# Tuning a minibinder against an Aha1-like domain

The target is the Activator of Hsp90 ATPase homologue 1/2-like C-terminal domain-containing protein from Actinomycetes.

Target sequence: MTAPDLEVTQVLTASPAAVASAWSSPETIEQWWGPAGFTSTVRELRFTDGGVLDIVMRSPDGAEFSNVYDFQIVDLPSRIEYAHRGSVEWGLSPSRTVVLIASDPRDPKLTRVSWLSYYATDEDRRKHLEESHAEAGARELLGRLESVAASLDRRAVTDKRHDDVERQ

Starting minibinder: MSREEERRYMKRFLKKAKKYFPESYEEFERRAAELGDEEEILRLFREAKARIIEMARAAGVYSAFLRGLR

The two are predicted to dock like this:
Amino acid sequence: MTAPDLEVTQVLTASPAAVASAWSSPETIEQWWGPAGFTSTVRELRFTDGGVLDIVMRSPDGAEFSNVYDFQIVDLPSRIEYAHRGSVEWGLSPSRTVVLIASDPRDPKLTRVSWLSYYATDEDRRKHLEESHAEAGARELLGRLESVAASLDRRAVTDKRHDDVERQ
Amino acid sequence: MSREEERRYMKRFLKKAKKYFPESYEEFERRAAELGDEEEILRLFREAKARIIEMARAAGVYSAFLRGLR
Repeated sequence: MTAPDLEVTQVLTASPAAVASAWSSPETIEQWWGPAGFTSTVRELRFTDGGVLDIVMRSPDGAEFSNVYDFQIVDLPSRIEYAHRGSVEWGLSPSRTVVLIASDPRDPKLTRVSWLSYYATDEDRRKHLEESHAEAGARELLGRLESVAASLDRRAVTDKRHDDVERQ
Repeated sequence: MSREEERRYMKRFLKKAKKYFPESYEEFERRAAELGDEEEILRLFREAKARIIEMARAAGVYSAFLRGLR
């Protein structure tokens, strides 16, 4: 595997199962996908090898930017690879991302996520890293992923309590 | 930058903003219409510009947005 143009690794306070589950439905992925301050609406999600995420990202003022991502590999729970198509209309540069997911070695209830970005040209690299602040964006995105995954963990605990009460 | 240069720059910037960030463009036009003083309008413009540039960076459209504005 070639060295990435950007690597962001964080330990998330959420289970590996919840982190993986955060990708699997439009309602969930809308809560964390995209830049800080933006909101998202999924137009299509097929979360599988050869699938797609077609999503509209809305800026804080309400401007809408269509973004389409092609899933190249979905090997849950450990690995997701996708490519952003870019956009000629909006001047968005394409990129490729590899997401690695693993239990944290020190505490298997926590999740280590590595977000690895690859750009095809030096110009694309400069645009993402220097103009669009891709590192800060990835850290913000992982923070929202953590929040969503933590919420999924809490929902699972609540469902277990309901099941326990019904058996009594 | 002279006042006439800044006024021309503002017109070009707002043309781009109308395409990329139409809600911010419309809000600026609405607020500017309530101002009678050009210095107040230019001050409002500088504030709107900063916010629009920040959003353009986050959306990944910064290079395309600024093409032709320098």

All structures and effects on binding described here are computed predictions, not measurements.

## 1. I53->L

Within the binder, the I53->L edit increases predicted affinity for the target. Neither side chain makes steady target contact from this spot in helix 3, and the binder's E23 stops packing against target D61, so the contacts do not explain the gain. This mutant becomes the reference, the best design so far, on which the next edits are made.

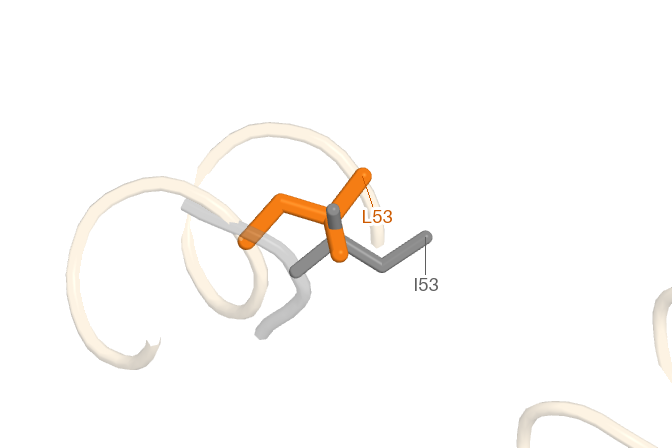
I53->L, with the old side chain gray and the new one orange; target residues, blue in these close-ups, are too distant to appear here. Dashes in these pictures mark polar contacts in a single prediction; the discussion ignores those that don't recur across predictions.

## 2. F21->M

For F21->M, the prediction is weakened binding relative to the reference. The binder's F21 sits in a loop and packs against target A63 and F65. With methionine, the model cannot place the binder reliably. A flexible chain probably substitutes poorly for a flat, rigid ring on this nonpolar patch, and F21 stays.

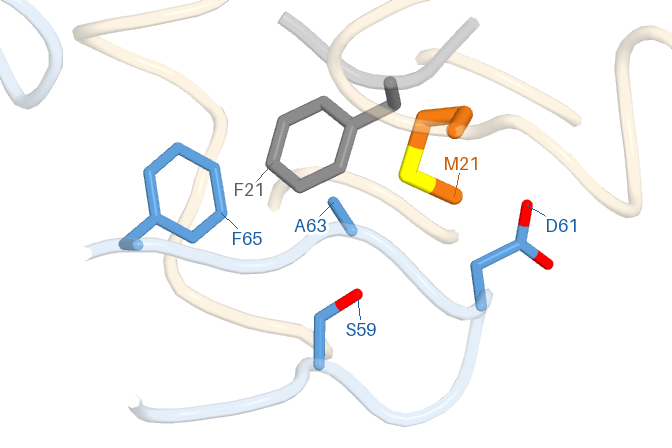
F21->M beside target S59, D61, A63 and F65.

## 3. E23->Y

E23->Y renders the binder far less potent at binding the target, as modelled. The glutamate, in helix 2, only grazes target D61 and G62, and with tyrosine no dependable arrangement of the complex emerges. A bulky ring may be hard to accommodate so near this target loop. The edit is discarded.

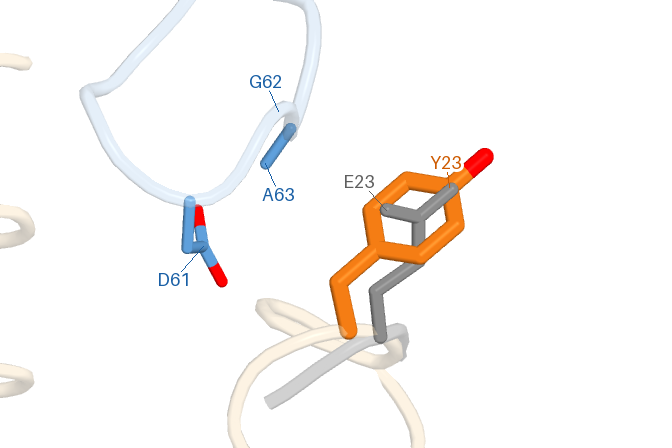
E23->Y near target D61, G62 and A63.

## 4. K19->R, E23->Y and R57->H

In simulations of the complex, the mutant combining K19->R, E23->Y and R57->H binds far less favorably than the reference. Before the edits, the binder's K19 (helix 1) brushes target E89 and W90, while its R57 (helix 3) hydrogen-bonds to the backbone of target E131 and packs against H133. Afterward, the binding mode is uncertain.

Histidine lacks arginine's reach, but E23->Y alone already brings a large predicted loss, so the other two edits cannot be judged. None is kept.

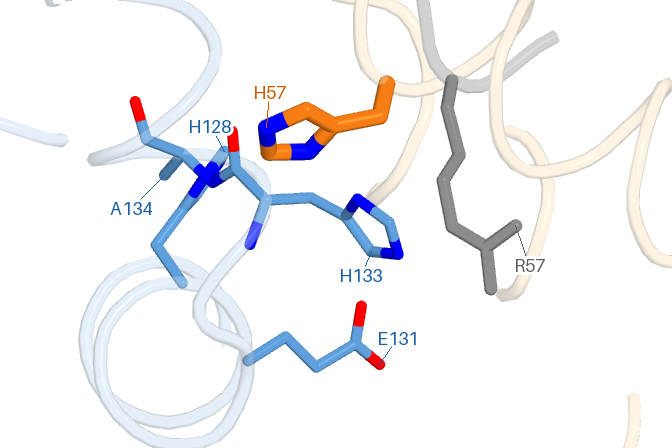
R57->H with target H128, E131, H133 and A134.

## 5. V61->M

The V61->M mutant is one to drop, as it is predicted to bind much worse. From helix 4, the binder's V61 nestles against target F65, W90 and L92. Methionine is also hydrophobic, yet leaves the binder without a well-defined position. The cluster seems to suit a short, branched side chain better than a long one.

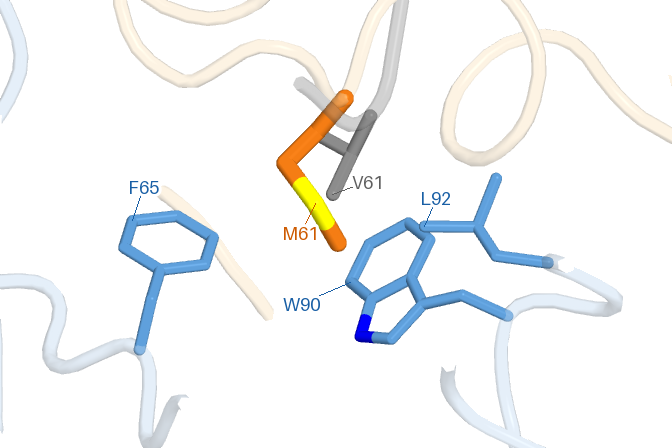
V61->M among target F65, W90 and L92.

## 6. F21->L

On this prediction, F21->L would make binding much weaker. The loop phenylalanine's packing on target A63 and F65 gives way to a complex the model cannot settle. Leucine keeps the nonpolar character but, like methionine, offers no aromatic face, which suggests that hydrophobicity alone is insufficient. The reference is unchanged.

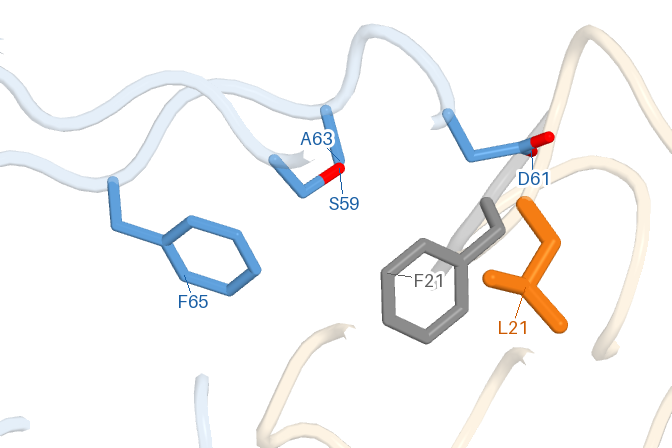
F21->L next to target S59, D61, A63 and F65.

## 7. R51->H

The R51->H edit decreases the binder's predicted affinity for the target. R51, in helix 3, lightly touches target D61, whereas histidine makes no lasting contact. The binder's K19 gains a hydrogen bond to the backbone of target E89 and packs against W90, but evidently this does not compensate. Losing a positive charge near the acidic D61 may be the cost, and R51 is retained.

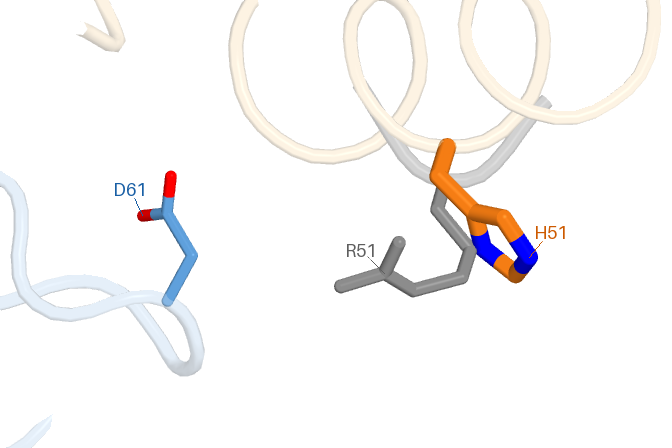
R51->H and target D61.

## 8. A58->F

With A58->F, predicted binding is greatly weakened relative to the reference. The binder's A58, in helix 3, rests its methyl group on target P35 and F38. The mutant has no trustworthy docked position. Where an alanine already reaches the target, there is probably little room for a phenyl ring, so A58 stays.

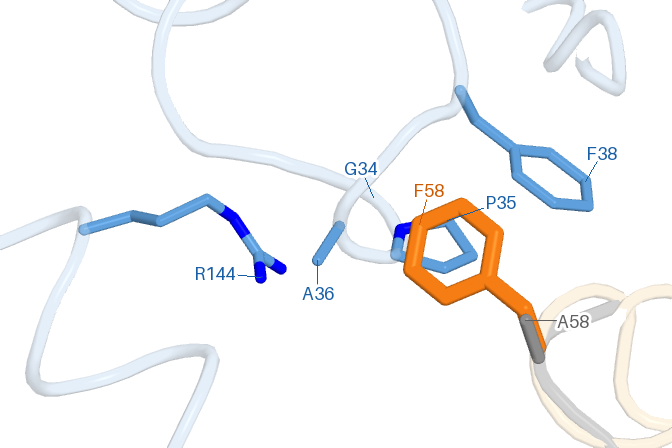
A58->F laid onto the earlier design's pose, with target G34, P35, A36, F38 and R144.

## 9. Y20->W

Y20->W is expected to render the binder far less potent at binding the target. Y20, in helix 1, packs against target W90, and with tryptophan in its place the model is unsure how the proteins meet. Both side chains are aromatic, so the larger double ring or the missing hydroxyl may be responsible. The edit is set aside.

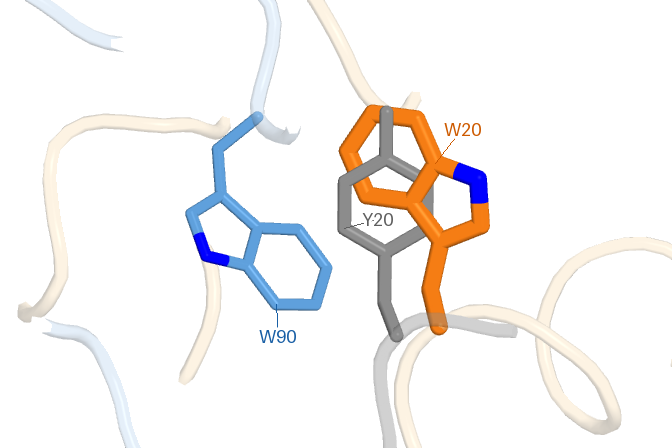
Y20->W laid onto the earlier design's pose, beside target W90.

## 10. S24->L

In the modelled complex, the S24->L mutant binds much less favorably than the reference. The binder's S24, in helix 2, hydrogen-bonds to target D61 through both its backbone and its side chain. With leucine, no reliable binding mode is found. Replacing the hydroxyl with nonpolar bulk removes one donor and may push the carboxylate away from the other. S24 remains.

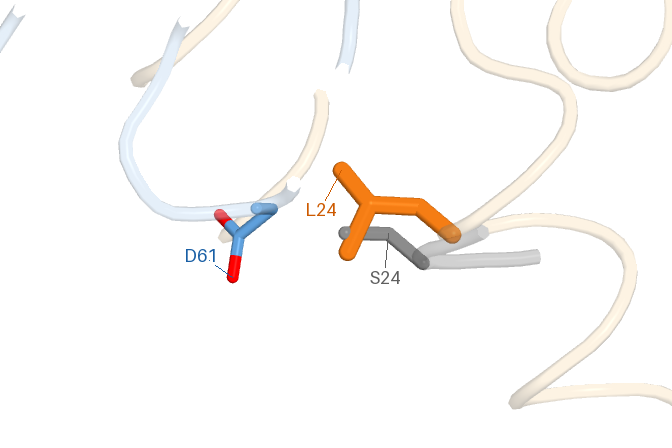
S24->L facing target D61.

## 11. R67->Y

The R67->Y mutant is dropped, with far worse predicted binding. R67 lies in the binder's C-terminal loop, close to the like charge of target K127. Tyrosine would remove that repulsion, yet the binder's placement becomes uncertain. The contacts do not account for this result.

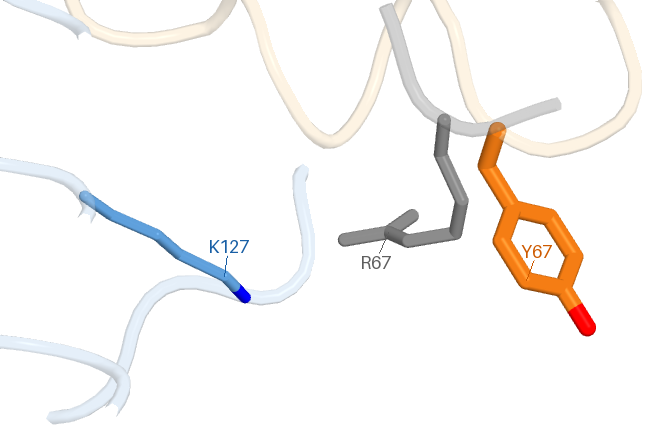
R67->Y near target K127.

## 12. F21->I

According to the model, F21->I would make binding much weaker. Isoleucine branches close to the backbone and is shorter than the phenylalanine that reaches from the binder's loop to target A63 and F65. Again the complex is poorly defined, which strengthens the inference that the ring's shape matters. F21 is kept.

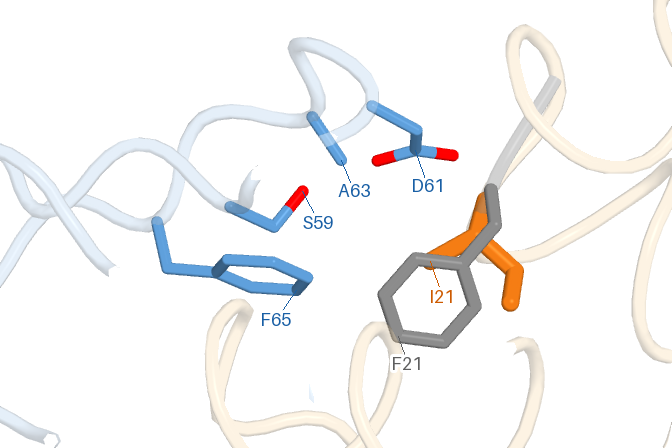
F21->I laid onto the earlier design's pose, with target S59, D61, A63 and F65.

## 13. Y62->H

Within the binder, Y62->H sharply decreases predicted affinity for the target. Y62, in helix 4, lies against E131 in a target helix, while the histidine mutant cannot be positioned with confidence. The smaller, more polar ring may offer too little surface to pack on the glutamate's side chain. The reference stands.

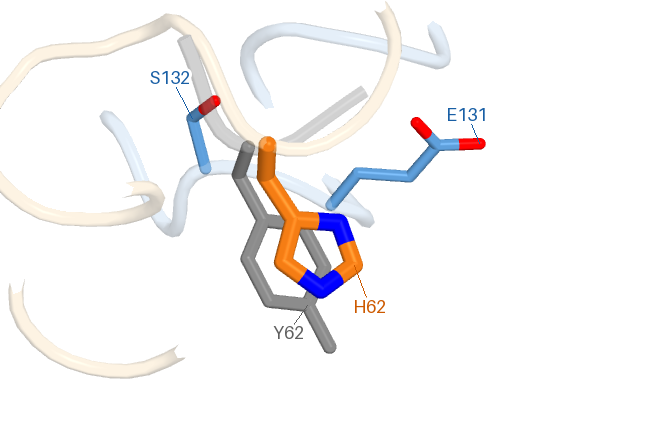
Y62->H beside target E131 and S132.

## 14. Y62->R

The computed verdict on Y62->R is weaker binding than the reference. Arginine might seem a natural partner for target E131, but it only skims E131 and S132 where tyrosine packs against E131. The binder's R57 also trades its hydrogen bond to the E131 backbone for packing on S132. Together with the histidine result, this suggests that a broad ring serves better here than an opposite charge. Y62 stays.

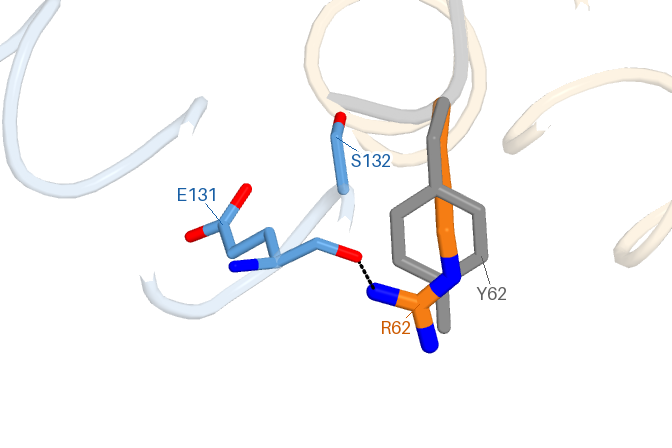
Y62->R beside target E131 and S132.

## 15. E23->A

E23->A renders the binder more potent at binding the target in the prediction. The helix 2 glutamate makes only glancing contact with target D61 and G62, whereas alanine packs against D61. Removing a negative charge beside an aspartate plausibly helps. Tyrosine removes that charge too and fares much worse, so small size probably matters as well. This mutant is the new reference.

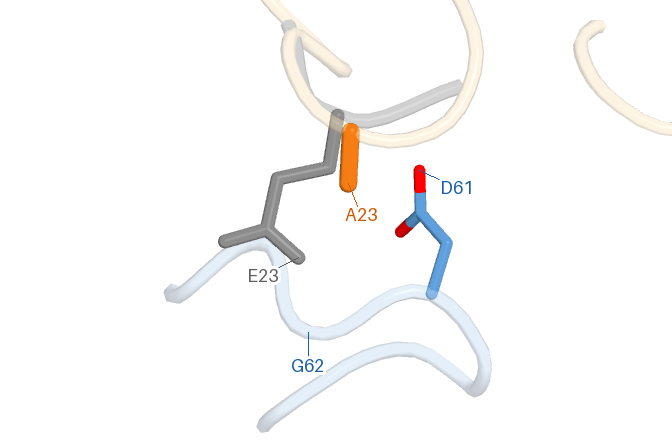
E23->A with target D61 and G62.

## 16. E38->D

In simulations, the E38->D mutant binds about as favorably as the reference. Neither residue at this position in the binder's helix 3 holds any contact with the target. Shortening the side chain while preserving its charge appears to matter little, and the edit is not carried forward.

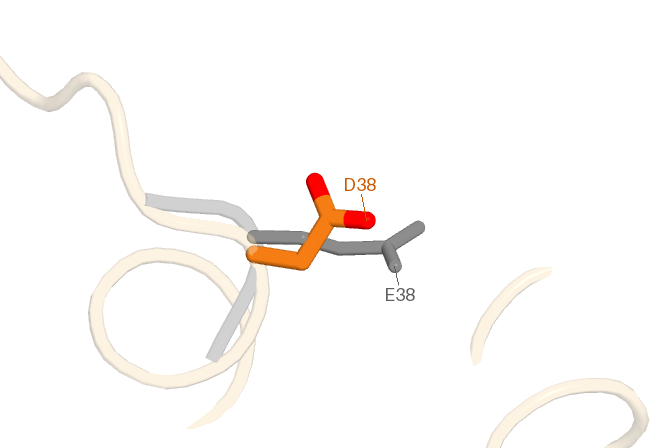
E38->D, with no target residue near enough to draw.

## 17. F21->M, M55->A and A58->Y

The mutant with F21->M, M55->A and A58->Y is dropped, as its predicted binding is far worse. In the reference, the binder's F21 packs on target D61, A63 and F65. From helix 3, its M55 covers target S59, P60 and D61, and its A58 meets P35 and F38. The triple mutant has no clear binding mode.

F21->M is unfavorable alone, and tyrosine at 58 may crowd the target as phenylalanine seems to. Alanine at 55 would remove packing surface, but its share of the loss is unknown.

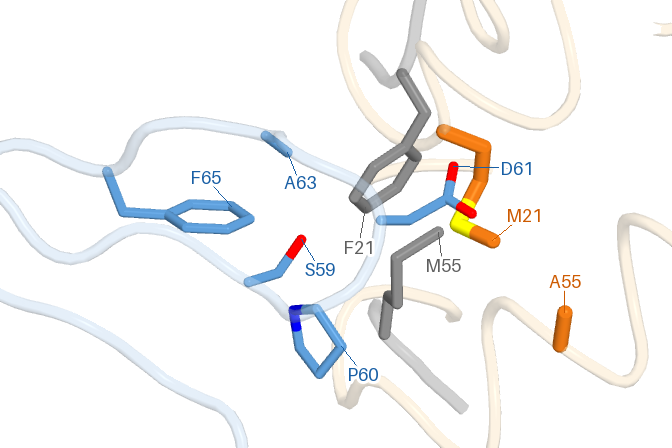
F21->M and M55->A with target S59, P60, D61, A63 and F65.

## 18. F21->E

On this prediction, F21->E would weaken binding greatly. The loop's ring, packed against target D61, A63 and F65, is exchanged for a carboxylate, and the model finds no convincing complex. Like the other replacements here, glutamate lacks an aromatic face, and it may also be repelled by D61. The edit is rejected.

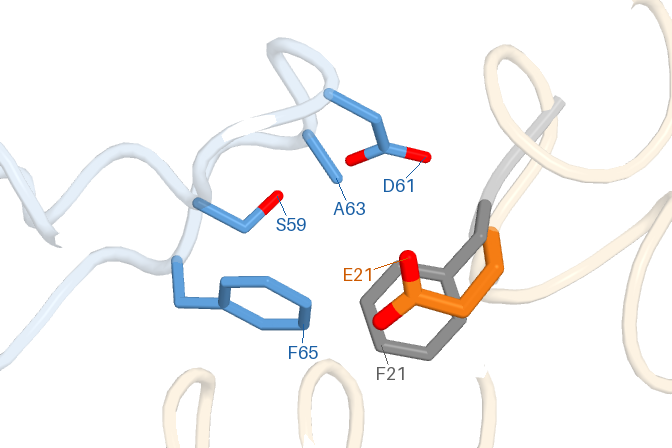
F21->E laid onto the earlier design's pose, with target S59, D61, A63 and F65.

## 19. E26->A, R67->K and L69->V

Together, E26->A, R67->K and L69->V increase the binder's predicted affinity for the target. Position 26 is in helix 2, and the other two are in the C-terminal loop. None has steady target contact in either the reference or the mutant. The binder's V61 regains packing against target L92, so the effect may be indirect, and no single edit can be credited. All three are kept.

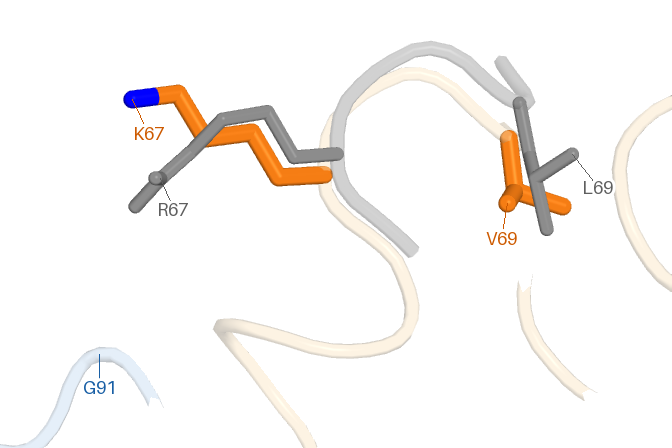
R67->K and L69->V near target G91.

## The resulting design

The best design overall is mutant 19, carrying E23->A, E26->A, I53->L, R67->K and L69->V. It is predicted to bind far better than the starting minibinder, with a confidently modelled interface.

Final sequence: MSREEERRYMKRFLKKAKKYFPASYAEFERRAAELGDEEEILRLFREAKARILEMARAAGVYSAFLKGVR

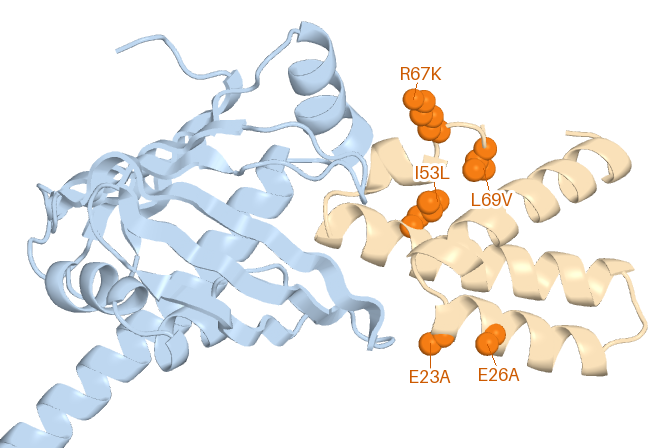
The whole final complex, with the target pale blue, the binder pale orange and side chains that differ from the start as orange spheres.

## What this target wants from a binder

Around target D61, the predictions favor small side chains: serine at binder position 24 for its hydrogen bonds, and alanine at 23. The binder's M55 packs along target S59, P60 and D61, and arginine is preferred to histidine at binder position 51.

On the hydrophobic surface, they favor closely matched shapes. Binder position 21 does best with phenylalanine against target A63 and F65, position 20 with tyrosine against W90, and position 61 with valine against F65 and L92. The binder's A58 fits against target P35 and F38, and its A59, never varied, against F38 and F65.

Near target E131, the modelled interface combines packing with polar bonds. The binder's Y62 lies against that glutamate, and its R57 hydrogen-bonds to the E131 backbone and to H133. Binder S63 adds a hydrogen bond to E131 and R70 a salt bridge, although R57, S63 and R70 are never tested individually.

The predictions argue against extra bulk at binder positions 20, 23, 24, 58 and 61, against replacing the rings at 21 and 62, and against tyrosine at 67. They favor preserving the central contacts and making modest edits at or beyond the rim of the interface, where all the retained edits lie.